# Swapping antibody residues against a methylated-DNA–protein-cysteine methyltransferase

The target was a methylated-DNA–protein-cysteine methyltransferase, a DNA repair protein, from Actinomycetota. The site was a largely helical, acid-rich surface with adjoining loops.

Target sequence: MVGEFLSRRFRTNWGEGRITIRDGRLVGVELPPLDAETGAEDRRTAGHRVSSDDIWALETWVEALESYFRGERLSWSEDEVPLHDLGVGRFEEAVYSALVLVPAATTVSYGELAAMAGHPRAARAVGNAMASNPVPIVIPCHRVIRADGTLGRYGRDPAWKERLLQHERRFAGKSRSSA

Starting antibody Fv: VH: EVQLQQSGPELVQPGASVKISCKTSGYSFTIKSMHWVKQSHGKSLEWIGGIFTLSGRASYKQSFKDKATLTVDKSSSTAYMELNSLTSEDSAVYYCATNSGRYWGQGTLVTVSA VL: DILLTQSPAILSVSPGERVSFSCRASQSVDSYLHWFQQRINGSPRLLIEYASRSASGIPSRFSGSGSGTDFTLTINSVESEDIADYYCQQRVNEPPTFGSGTKLEIK

A model of the two together, with the target as the first chain:
């Protein structure tokens, strides 16, 4: 299915990231720093406009991700994560559905997540699903580590994985109900 | 499961104000915008405005800018709509809903007695 | 504001029949057209979003089609629980607007 992708940047203390929607649904999250060369993939069909629906969707996700980086919100519910719209297979859907239940500031191993997803022998395939995650943070692949406690791979490098885990540990249990 | 629970029906005098609440349960309140819709008896649905639940920034249909005020209380996961200077034309059922319309409150009947 | 015109105002059909609801926009809304069901004394219920995408949990007998200005909601085999008012909504321009509705009655 070909649809219009719309993107908007969000601010963090480590630079700007970007979210991408299609048909009002989140389909991409990119952590800082943004690659200027890949930023040209904003594929708007000629004559299409940015709708009111798109503006509300983009701005809600920007606010949500900026709130994550401020420690005001650290997780999303399964209802908020658009797994069906990501175009992934049934295995990836099962893995991501299990992963969104992993609380902030906690971790699971690749094997544990595989078992939680109903595929206890599929730890390597879980690793592939983590590498292919189009919406990091929202689907919290940074919470998946190796059984020996080492971080393993994360997108470009493990520096972001450690940063996100430390961020969540800082704010977990200090939920800011009034700030 | 996400639920939107609205405050109960209101019977009010012309000129008064009313404040309708919309309390969310579940984890989705802080990521969503909240929208308000009026449905007069025998008429269709009319969008009043929307509010970003994290920032409290609101947008209104022009005809409601002087009628409605949208607010949020993040600590209680509750959105509010205040309607002022009520007239019989404001008698309606008022709904809160998420932007997509996936979740709706049960509606709040407001009756302004002549 | 974008006007959505729904026709007819009332549809009366027998159980098991196929029924179609029409919604016409006063200007193009591309695919940003959504359909809602509202049973008596109930809240609106999302059926179809973006002209043709079924909402979660909606029976497969409901489908949507169209783009631009002309849109159709179809129930392939009407059931008694489908007695309701049906509304289209656009969200391309603010303010979002709803059609006037079509009431479905079962003979």
């Amino acid at each position: 299915m070909v649809g219009e992708f719309l993107s908007r940047r969000f601010r963090t203390n480590w630079g700007e990231g970007r979210i991408t929607i299609r048909d009002g649904r989140l389909v991409g999250v990119e952590l800082p720093p943004l690659d200027a060369e890949t930023g040209a993939e904003d594929r708007r069909t000629a004559g299409h406009r940015v709708s009111s629906d798109d503006i509300w969707a983009l701005e809600t996700w920007v606010e949500a991700l900026e709130s994550y980086f401020r420690g005001e919100r650290l997780s999303w519910s399964e209802d908020e994560v658009p797994l069906h719209d990501l175009g992934v297979g049934r295995f990836e859907e099962a893995v991501y559905s299990a992963l969104v239940l992993v609380p902030a500031a906690t971790t699971v191993s690749y094997g544990e997540l595989a078992a939680m997803a109903g595929h206890p022998r599929a730890a390597r395939a879980v690793g592939n699903a983590m590498a292919s995650n189009p919406v990091p943070i929202v689907i919290p692949c940074h919470r998946v580590i190796r059984a020996d406690g080492t971080l393993g791979r994360y997108g470009r490098d493990p520096a972001w994985k450690e940063r996100l885990l430390q961020h969540e540990r800082r704010f977990a249990g200090k939920s800011r109900s009034s700030a | 499961e996400v639920q939107l629970q609205q405050s109960g029906p209101e019977l009010v005098q012309p000129g008064a104000s009313v404040k309708i609440s919309c309390k969310t349960s579940g984890y989705s309140f802080t990521i969503k915008s909240m929208h308000w819709v009026k449905q007069s008896h025998g008429k269709s649905l009319e969008w009043i405005g929307g509010i970003f639940t994290l920032s409290g920034r609101a947008s209104y249909k022009q005809s409601f800018k002087d009628k409605a005020t949208l607010t949020v209380d993040k600590s209680s996961s509750t959105a509010y709509m205040e309607l002022n200077s009520l007239t019989s034309e404001d008698s309606a059922v008022y709904y809160c809903a998420t932007n997509s319309g996936r979740y709706w409150g049960q509606g709040t009947l407001v009756t302004v007695s002549a | 504001d974008i006007l959505l015109t729904q026709s007819p105002a009332i549809l009366s059909v027998s159980p098991g029949e196929r029924v179609s609801f029409s919604c016409r926009a006063s200007q193009s809304v591309d695919s940003y057209l959504h359909w809602f069901q509202q049973r008596i004394n109930g809240s609106p219920r999302l059926l179809i979003e973006y002209a043709s995408r079924s909402a979660s949990g909606i029976p497969s007998r409901f489908s949507g089609s169209g783009s631009g200005t002309d849109f159709t909601l179809t129930i392939n085999s009407v059931e008694s629980e489908d007695i309701a008012d049906y509304y289209c909504q656009q969200r391309v321009n603010e303010p979002p607007t709803f059609g006037s509705g079509t009431k479905l009655e079962i003979k």

Numbering runs sequentially along each chain rather than following an antibody scheme. All structures and binding effects were computed, and none was tested experimentally.

## Heavy-chain G50Y with light-chain E49S and R53T

Judged against the starting baseline, this variant's predicted hold was far looser. Light-chain Glu49 and Arg53 had formed salt bridges with target Arg25 and Asp23, respectively. Losing those, or crowding target Trp56 with the new tyrosine, may have hurt, but no reliable pose emerged.

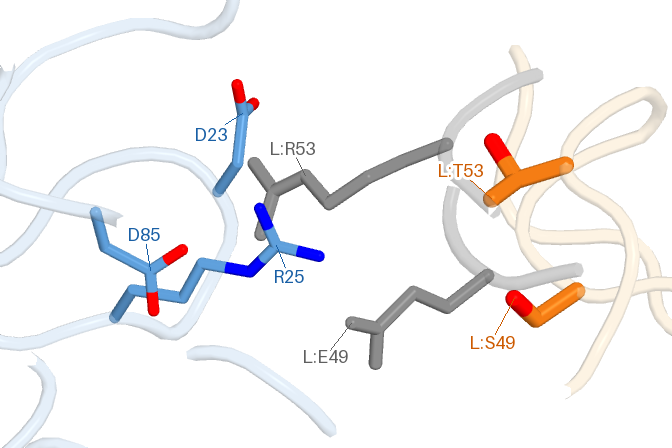
Light-chain R53T and E49S near target Asp23 and Arg25, with old side chains gray, new ones orange and target residues blue. Each close-up shows one of several predicted models, with close polar atoms joined by dashes; the text counts only contacts that most of the models share.

## Heavy-chain S55N and N99F

This variant was predicted to be strongly affinity-lowering. Heavy-chain Ser55 had hydrogen-bonded to target Glu63, while Asn99 had bonded to target Asp53 and rested against Trp56. Phenylalanine may have been too bulky there, though the new contacts could not be resolved.

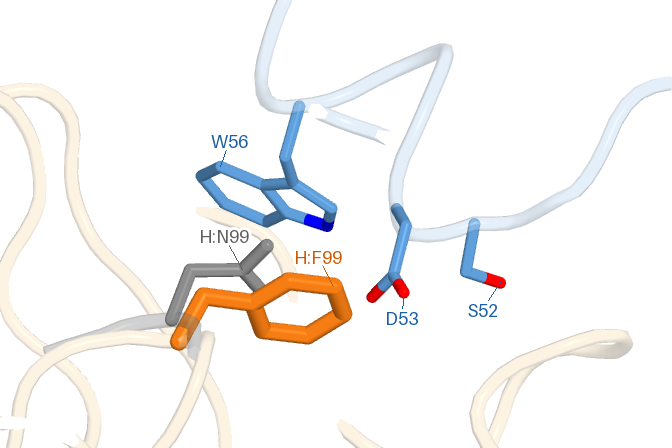
Heavy-chain N99F beside target Ser52, Asp53 and Trp56.

## Heavy-chain S33T, I51A and F52N

These swaps tended to worsen modelled binding. Heavy-chain Phe52 had lain against target Trp56, Glu59, Thr60 and Glu63, whereas asparagine offered only a hydrogen bond to Thr60. Hydrogen bonds to target Glu63 and Asp54 also vanished elsewhere. The other swapped positions kept their contacts, making lost aromatic packing a plausible cause.

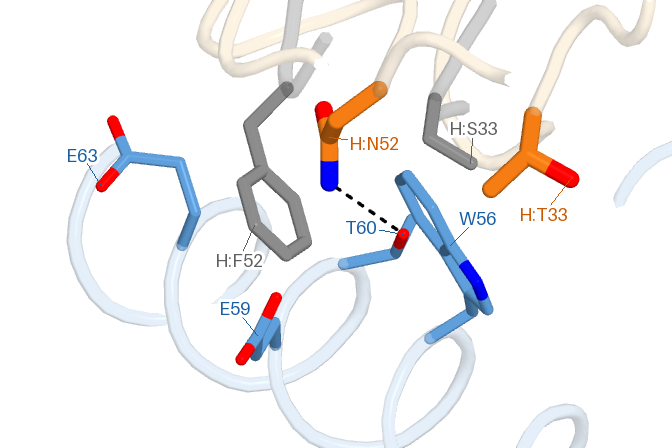
Heavy-chain F52N and S33T near target Trp56 and Thr60.

## Light-chain Y32E and R91L

The predicted effect was a much looser hold, with no dependable placement. Light-chain Tyr32 had hydrogen-bonded to target Asp54, and Arg91 had salt-bridged target Asp53. Adding an acid while removing a positive charge probably set up repulsion with those aspartates.

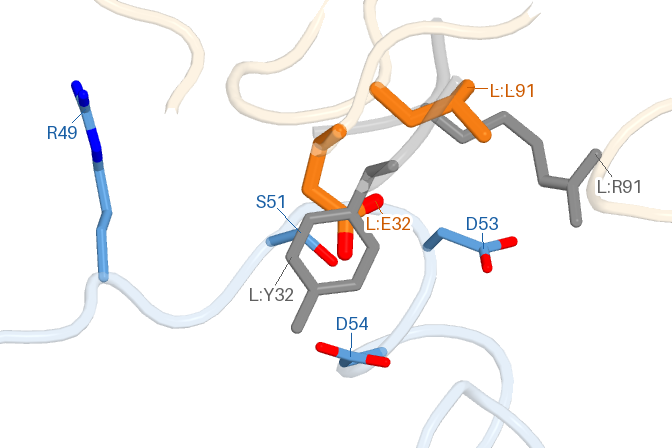
Light-chain Y32E and R91L beside target Asp53 and Asp54.

## Heavy-chain Y27S, H35N and F52L

This set amounted to a large downgrade in predicted binding. Heavy-chain His35 and Phe52 had both pressed against target Trp56, while Tyr27 only grazed the target. Removing rings around the tryptophan may have loosened its seat, but no convincing pose was available to check.

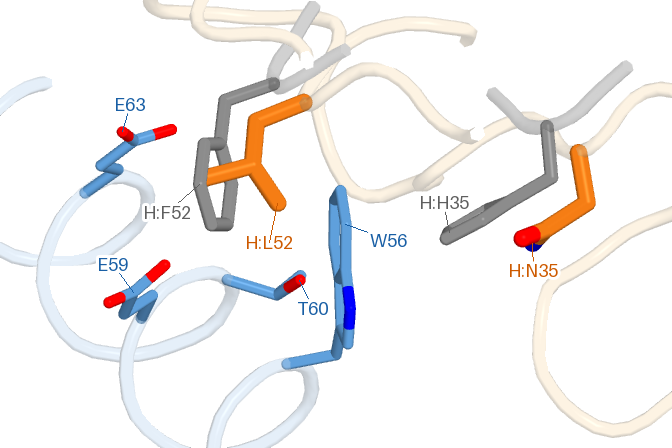
Heavy-chain F52L and H35N near target Trp56 and Glu59.

## Heavy-chain F52Y and S55G with light-chain R91S

Compared with the baseline, the modelled grip was looser. Heavy-chain Tyr52 kept most of the ring's packing, and Gly55 reached target Glu63 through its backbone. Light-chain Ser91 retained backbone bonding but lost the salt bridge to target Asp53, which also lost its bond from heavy-chain Asn99. That acid may have been left short of partners.

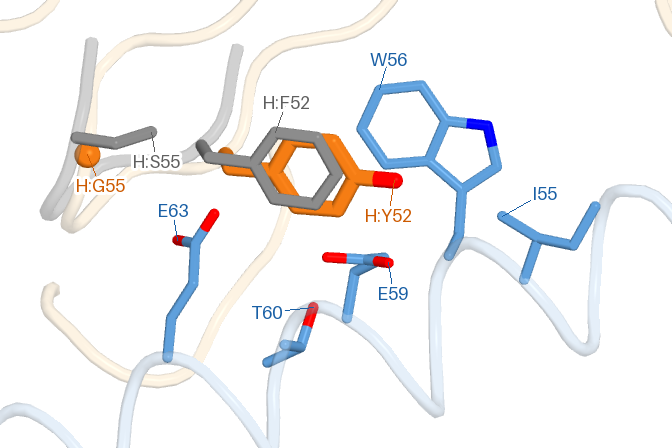
Heavy-chain F52Y and S55G near target Trp56, Glu59 and Glu63.

## Heavy-chain N99S with light-chain Y50L and R53Q

The calculation marked this variant as sharply affinity-lowering and gave no trustworthy pose. Heavy-chain Asn99 and light-chain Tyr50 had hydrogen-bonded to target Asp53, and light-chain Tyr50 and Arg53 had held target Asp23. The swaps likely stripped polar support from both acids.

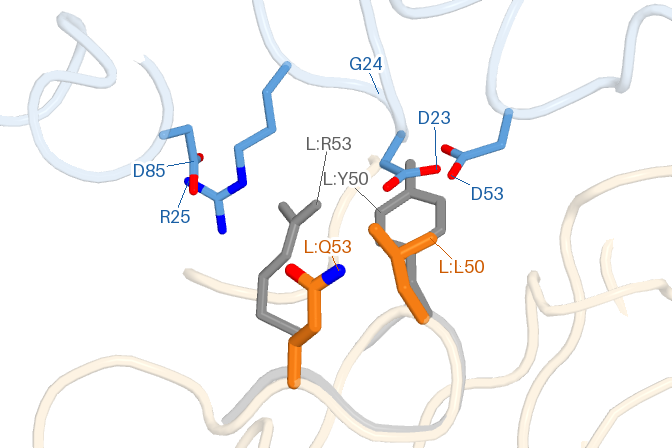
Light-chain Y50L and R53Q, laid onto the earlier pose, near target Asp23 and Asp53.

## Heavy-chain I31L, F52Y and L54G

This combination tended to improve predicted binding and became the baseline. Heavy-chain Tyr52 still packed against target Trp56 and added a hydrogen bond to Glu59, a natural job for its hydroxyl. Heavy-chain Leu31 kept target Trp61, Trp76 and Glu80 but left Ala64, while Gly54 largely released target Glu63.

Elsewhere, the heavy-chain Ser28 backbone gained a bond to target Glu80, while a salt bridge to target Glu63 and a hydrogen bond to Asp54 disappeared. No swap could be credited alone.

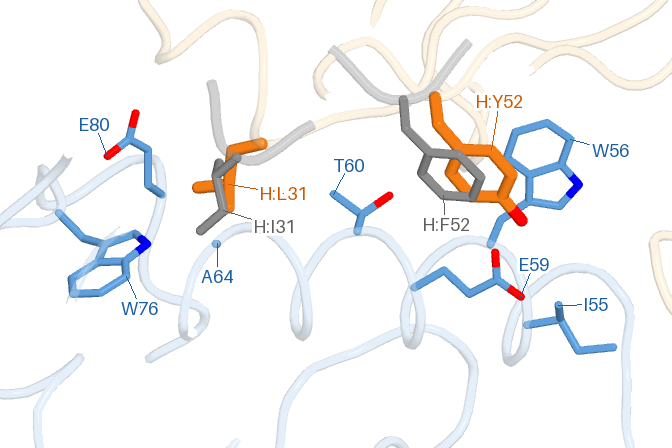
Heavy-chain I31L and F52Y near target Trp56, Glu59 and Trp76.

## Light-chain V92E and E94F

The computed result was a far weaker hold, without a settled pose. Light-chain Val92 had nestled against target Arg49 and Ser51, and Glu94 had hydrogen-bonded to target Trp56. Phenylalanine's side chain cannot make that bond, and glutamate may have fitted poorly in valine's place.

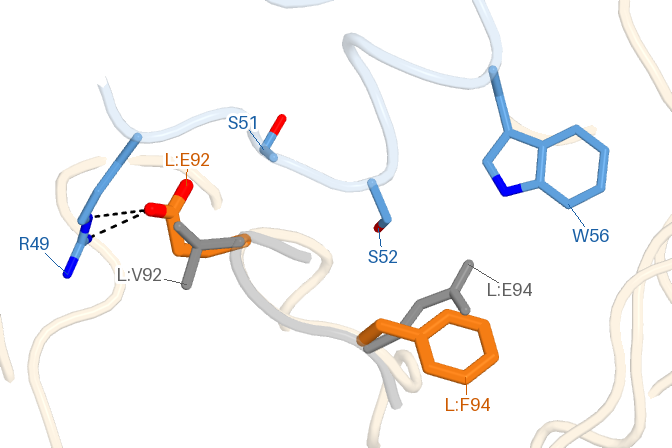
Light-chain V92E and E94F beside target Arg49, Ser51 and Trp56.

## Heavy-chain S33L and G54A with light-chain Y32E and N93H

These swaps were a major predicted downgrade. Heavy-chain Ser33 had sat against target Trp56, light-chain Tyr32 against target Arg49 and Ser51, and light-chain Asn93 had bonded to that arginine. Glutamate near the target's aspartates was again suspect, although the complex was too uncertain to assign blame.

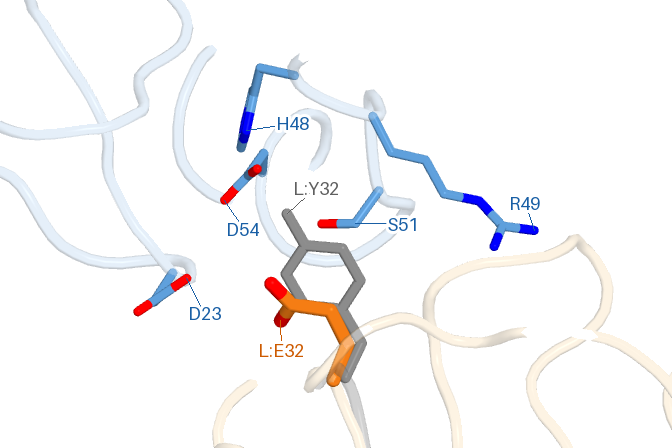
Light-chain Y32E, overlaid on the earlier pose, near target Arg49, Ser51 and Asp54.

## Heavy-chain Y52R and N99V

Against the baseline, the expected hold was looser. Heavy-chain Arg52 stayed on target Trp56 and salt-bridged Glu59, but Val99 lost asparagine's hydrogen bond to target Asp53. Heavy-chain Ser59 also left Trp56, and light-chain Arg91 lost its backbone bond to Asp53. The new charge pair apparently could not compensate.

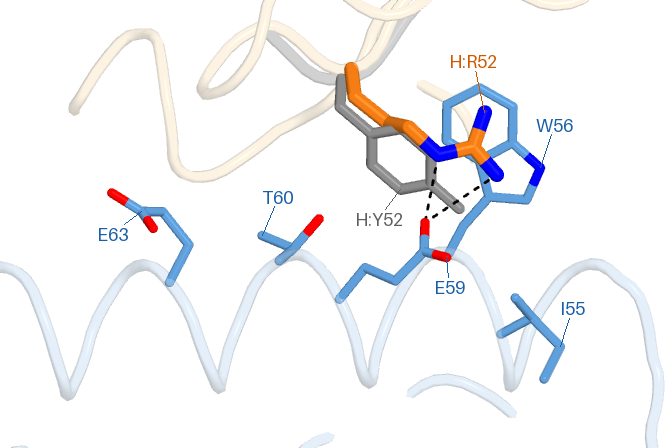
Heavy-chain Y52R beside target Trp56 and Glu59.

## Heavy-chain L31N with light-chain Y32R, E49Q and R91L

This variant was predicted to be affinity-enhancing and was carried forward. Light-chain Arg32 hydrogen-bonded to target Ser51 and salt-bridged Asp53 and Asp54, plausibly replacing the charge removed at light-chain 91, where leucine kept the backbone bonds. Light-chain Gln49 held target Arg25 by a hydrogen bond instead of a salt bridge.

Heavy-chain Asn31 left the target's tryptophans for Glu63, Ala64 and a bond to Arg73. Heavy-chain Lys32 gained a salt bridge to target Glu80, though near the like-charged Arg73, and heavy-chain Asn99 lost its contacts.

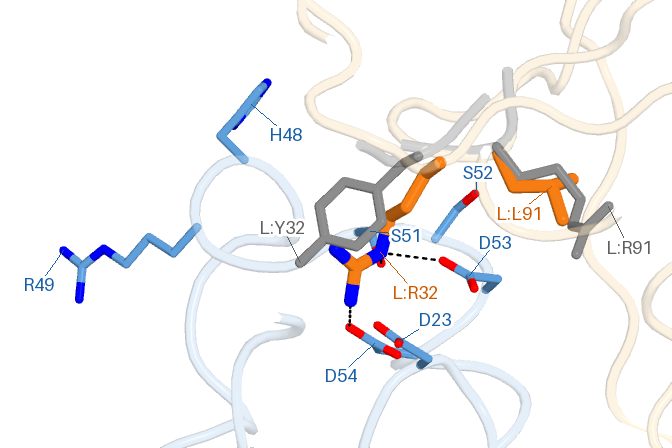
Light-chain Y32R and R91L near target Ser51, Asp53 and Asp54.

## Heavy-chain T30L and N31T

This pair tended to worsen computed binding. Heavy-chain Leu30 merely brushed the target, as threonine had, while Thr31 hydrogen-bonded to target Arg73 and Glu80. Heavy-chain Lys32 lost its salt bridge to Glu80, which may have outweighed the contacts gained here and elsewhere.

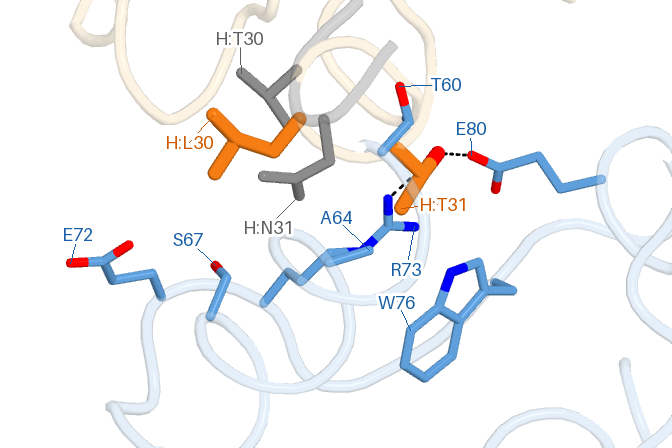
Heavy-chain N31T and T30L near target Ala64, Arg73 and Glu80.

## Heavy-chain Y52W with light-chain E94T

The modelled effect was a much looser grip, with no credible pose. Heavy-chain Tyr52 had fitted against target Trp56, Glu59 and Thr60, and light-chain Glu94 had bonded to the same tryptophan. The larger ring may have been crowded, or threonine too short to reach.

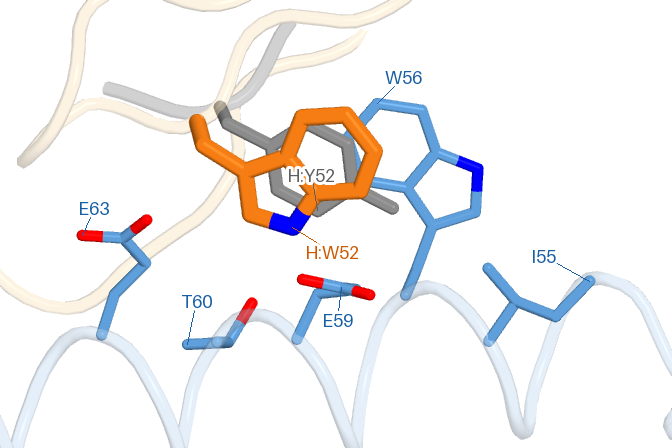
Heavy-chain Y52W beside target Trp56, Glu59 and Thr60.

## Heavy-chain G50M with light-chain Y50F, A51D and R53D

This set counted as a steep downgrade in predicted binding and could not be placed reliably. Light-chain Tyr50 had hydrogen-bonded to target Asp23 and Asp53, and Arg53 had paired with target Asp85. The missing hydroxyl, added acids and extra bulk near target Trp56 were all possible causes.

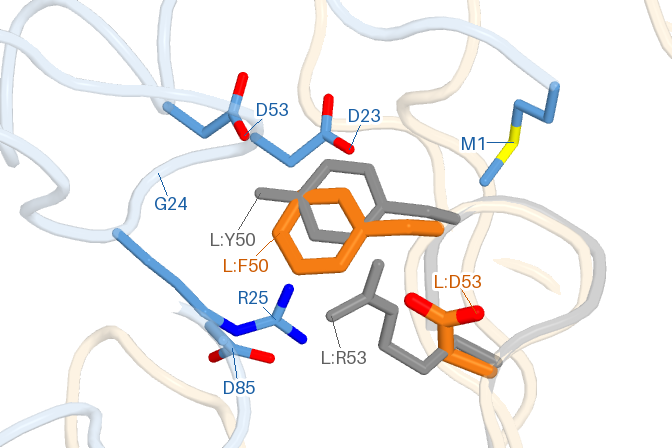
Light-chain Y50F and R53D, laid onto the earlier pose, near target Asp23, Asp53 and Asp85.

## Light-chain S31R and R32V

Judged against the baseline, the predicted hold was firmer, and both swaps were kept. Light-chain Ser31 had hardly reached the target, whereas arginine salt-bridged target Asp23. Light-chain Val32 gave up the bridges to target Asp53 and Asp54 but stayed against Ser51. Light-chain Val92 also gained packing on that serine, and Asn93 a bond to target Arg49. The contacts alone did not explain why this trade paid off.

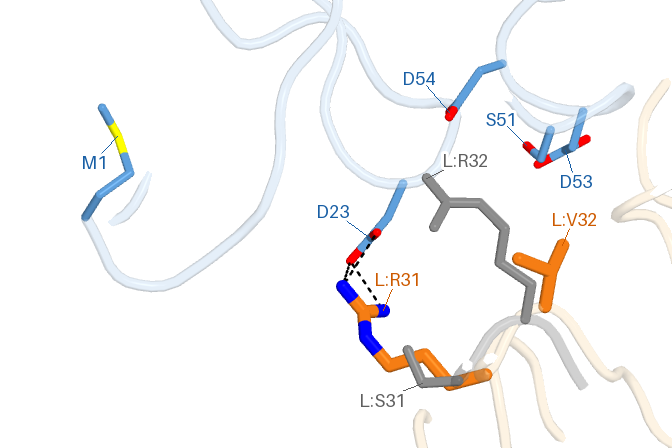
Light-chain R32V and S31R near target Asp23, Ser51 and Asp54.

## The resulting design

That last variant was the best overall, with far better predicted binding than the start. It carried heavy-chain I31N, F52Y and L54G, plus light-chain S31R, Y32V, E49Q and R91L.

Final sequence: VH: EVQLQQSGPELVQPGASVKISCKTSGYSFTNKSMHWVKQSHGKSLEWIGGIYTGSGRASYKQSFKDKATLTVDKSSSTAYMELNSLTSEDSAVYYCATNSGRYWGQGTLVTVSA VL: DILLTQSPAILSVSPGERVSFSCRASQSVDRVLHWFQQRINGSPRLLIQYASRSASGIPSRFSGSGSGTDFTLTINSVESEDIADYYCQQLVNEPPTFGSGTKLEIK

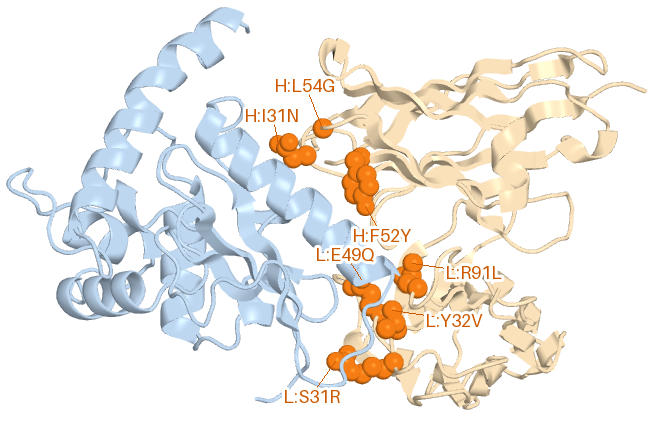
The whole final complex, with the target pale blue, the binder pale orange and changed side chains as orange spheres.

## What this target wants

The predictions favored enclosing target Trp56 with heavy-chain Ser33, His35, Ser59 and a tyrosine or phenylalanine at 52, plus a hydrogen bond from light-chain Glu94. They also favored light-chain Tyr50 bonding to target Asp23 and Asp53, and backbone pairing from light-chain 91 and 92, where arginine at 91 was replaceable in a suitable context.

Positive side chains suited the surrounding acids: light-chain Arg31 met target Asp23, while heavy-chain Lys32, Arg57 and Arg102 met target Glu80, Glu59 and Asp79, respectively.

The predictions disfavored variants with new acids at light-chain 32, 53 or 92, bulk at heavy-chain 50, or replacements for heavy-chain Asn99 and light-chain Tyr50 or Glu94. Because every variant combined swaps, these single-position preferences remain inferences.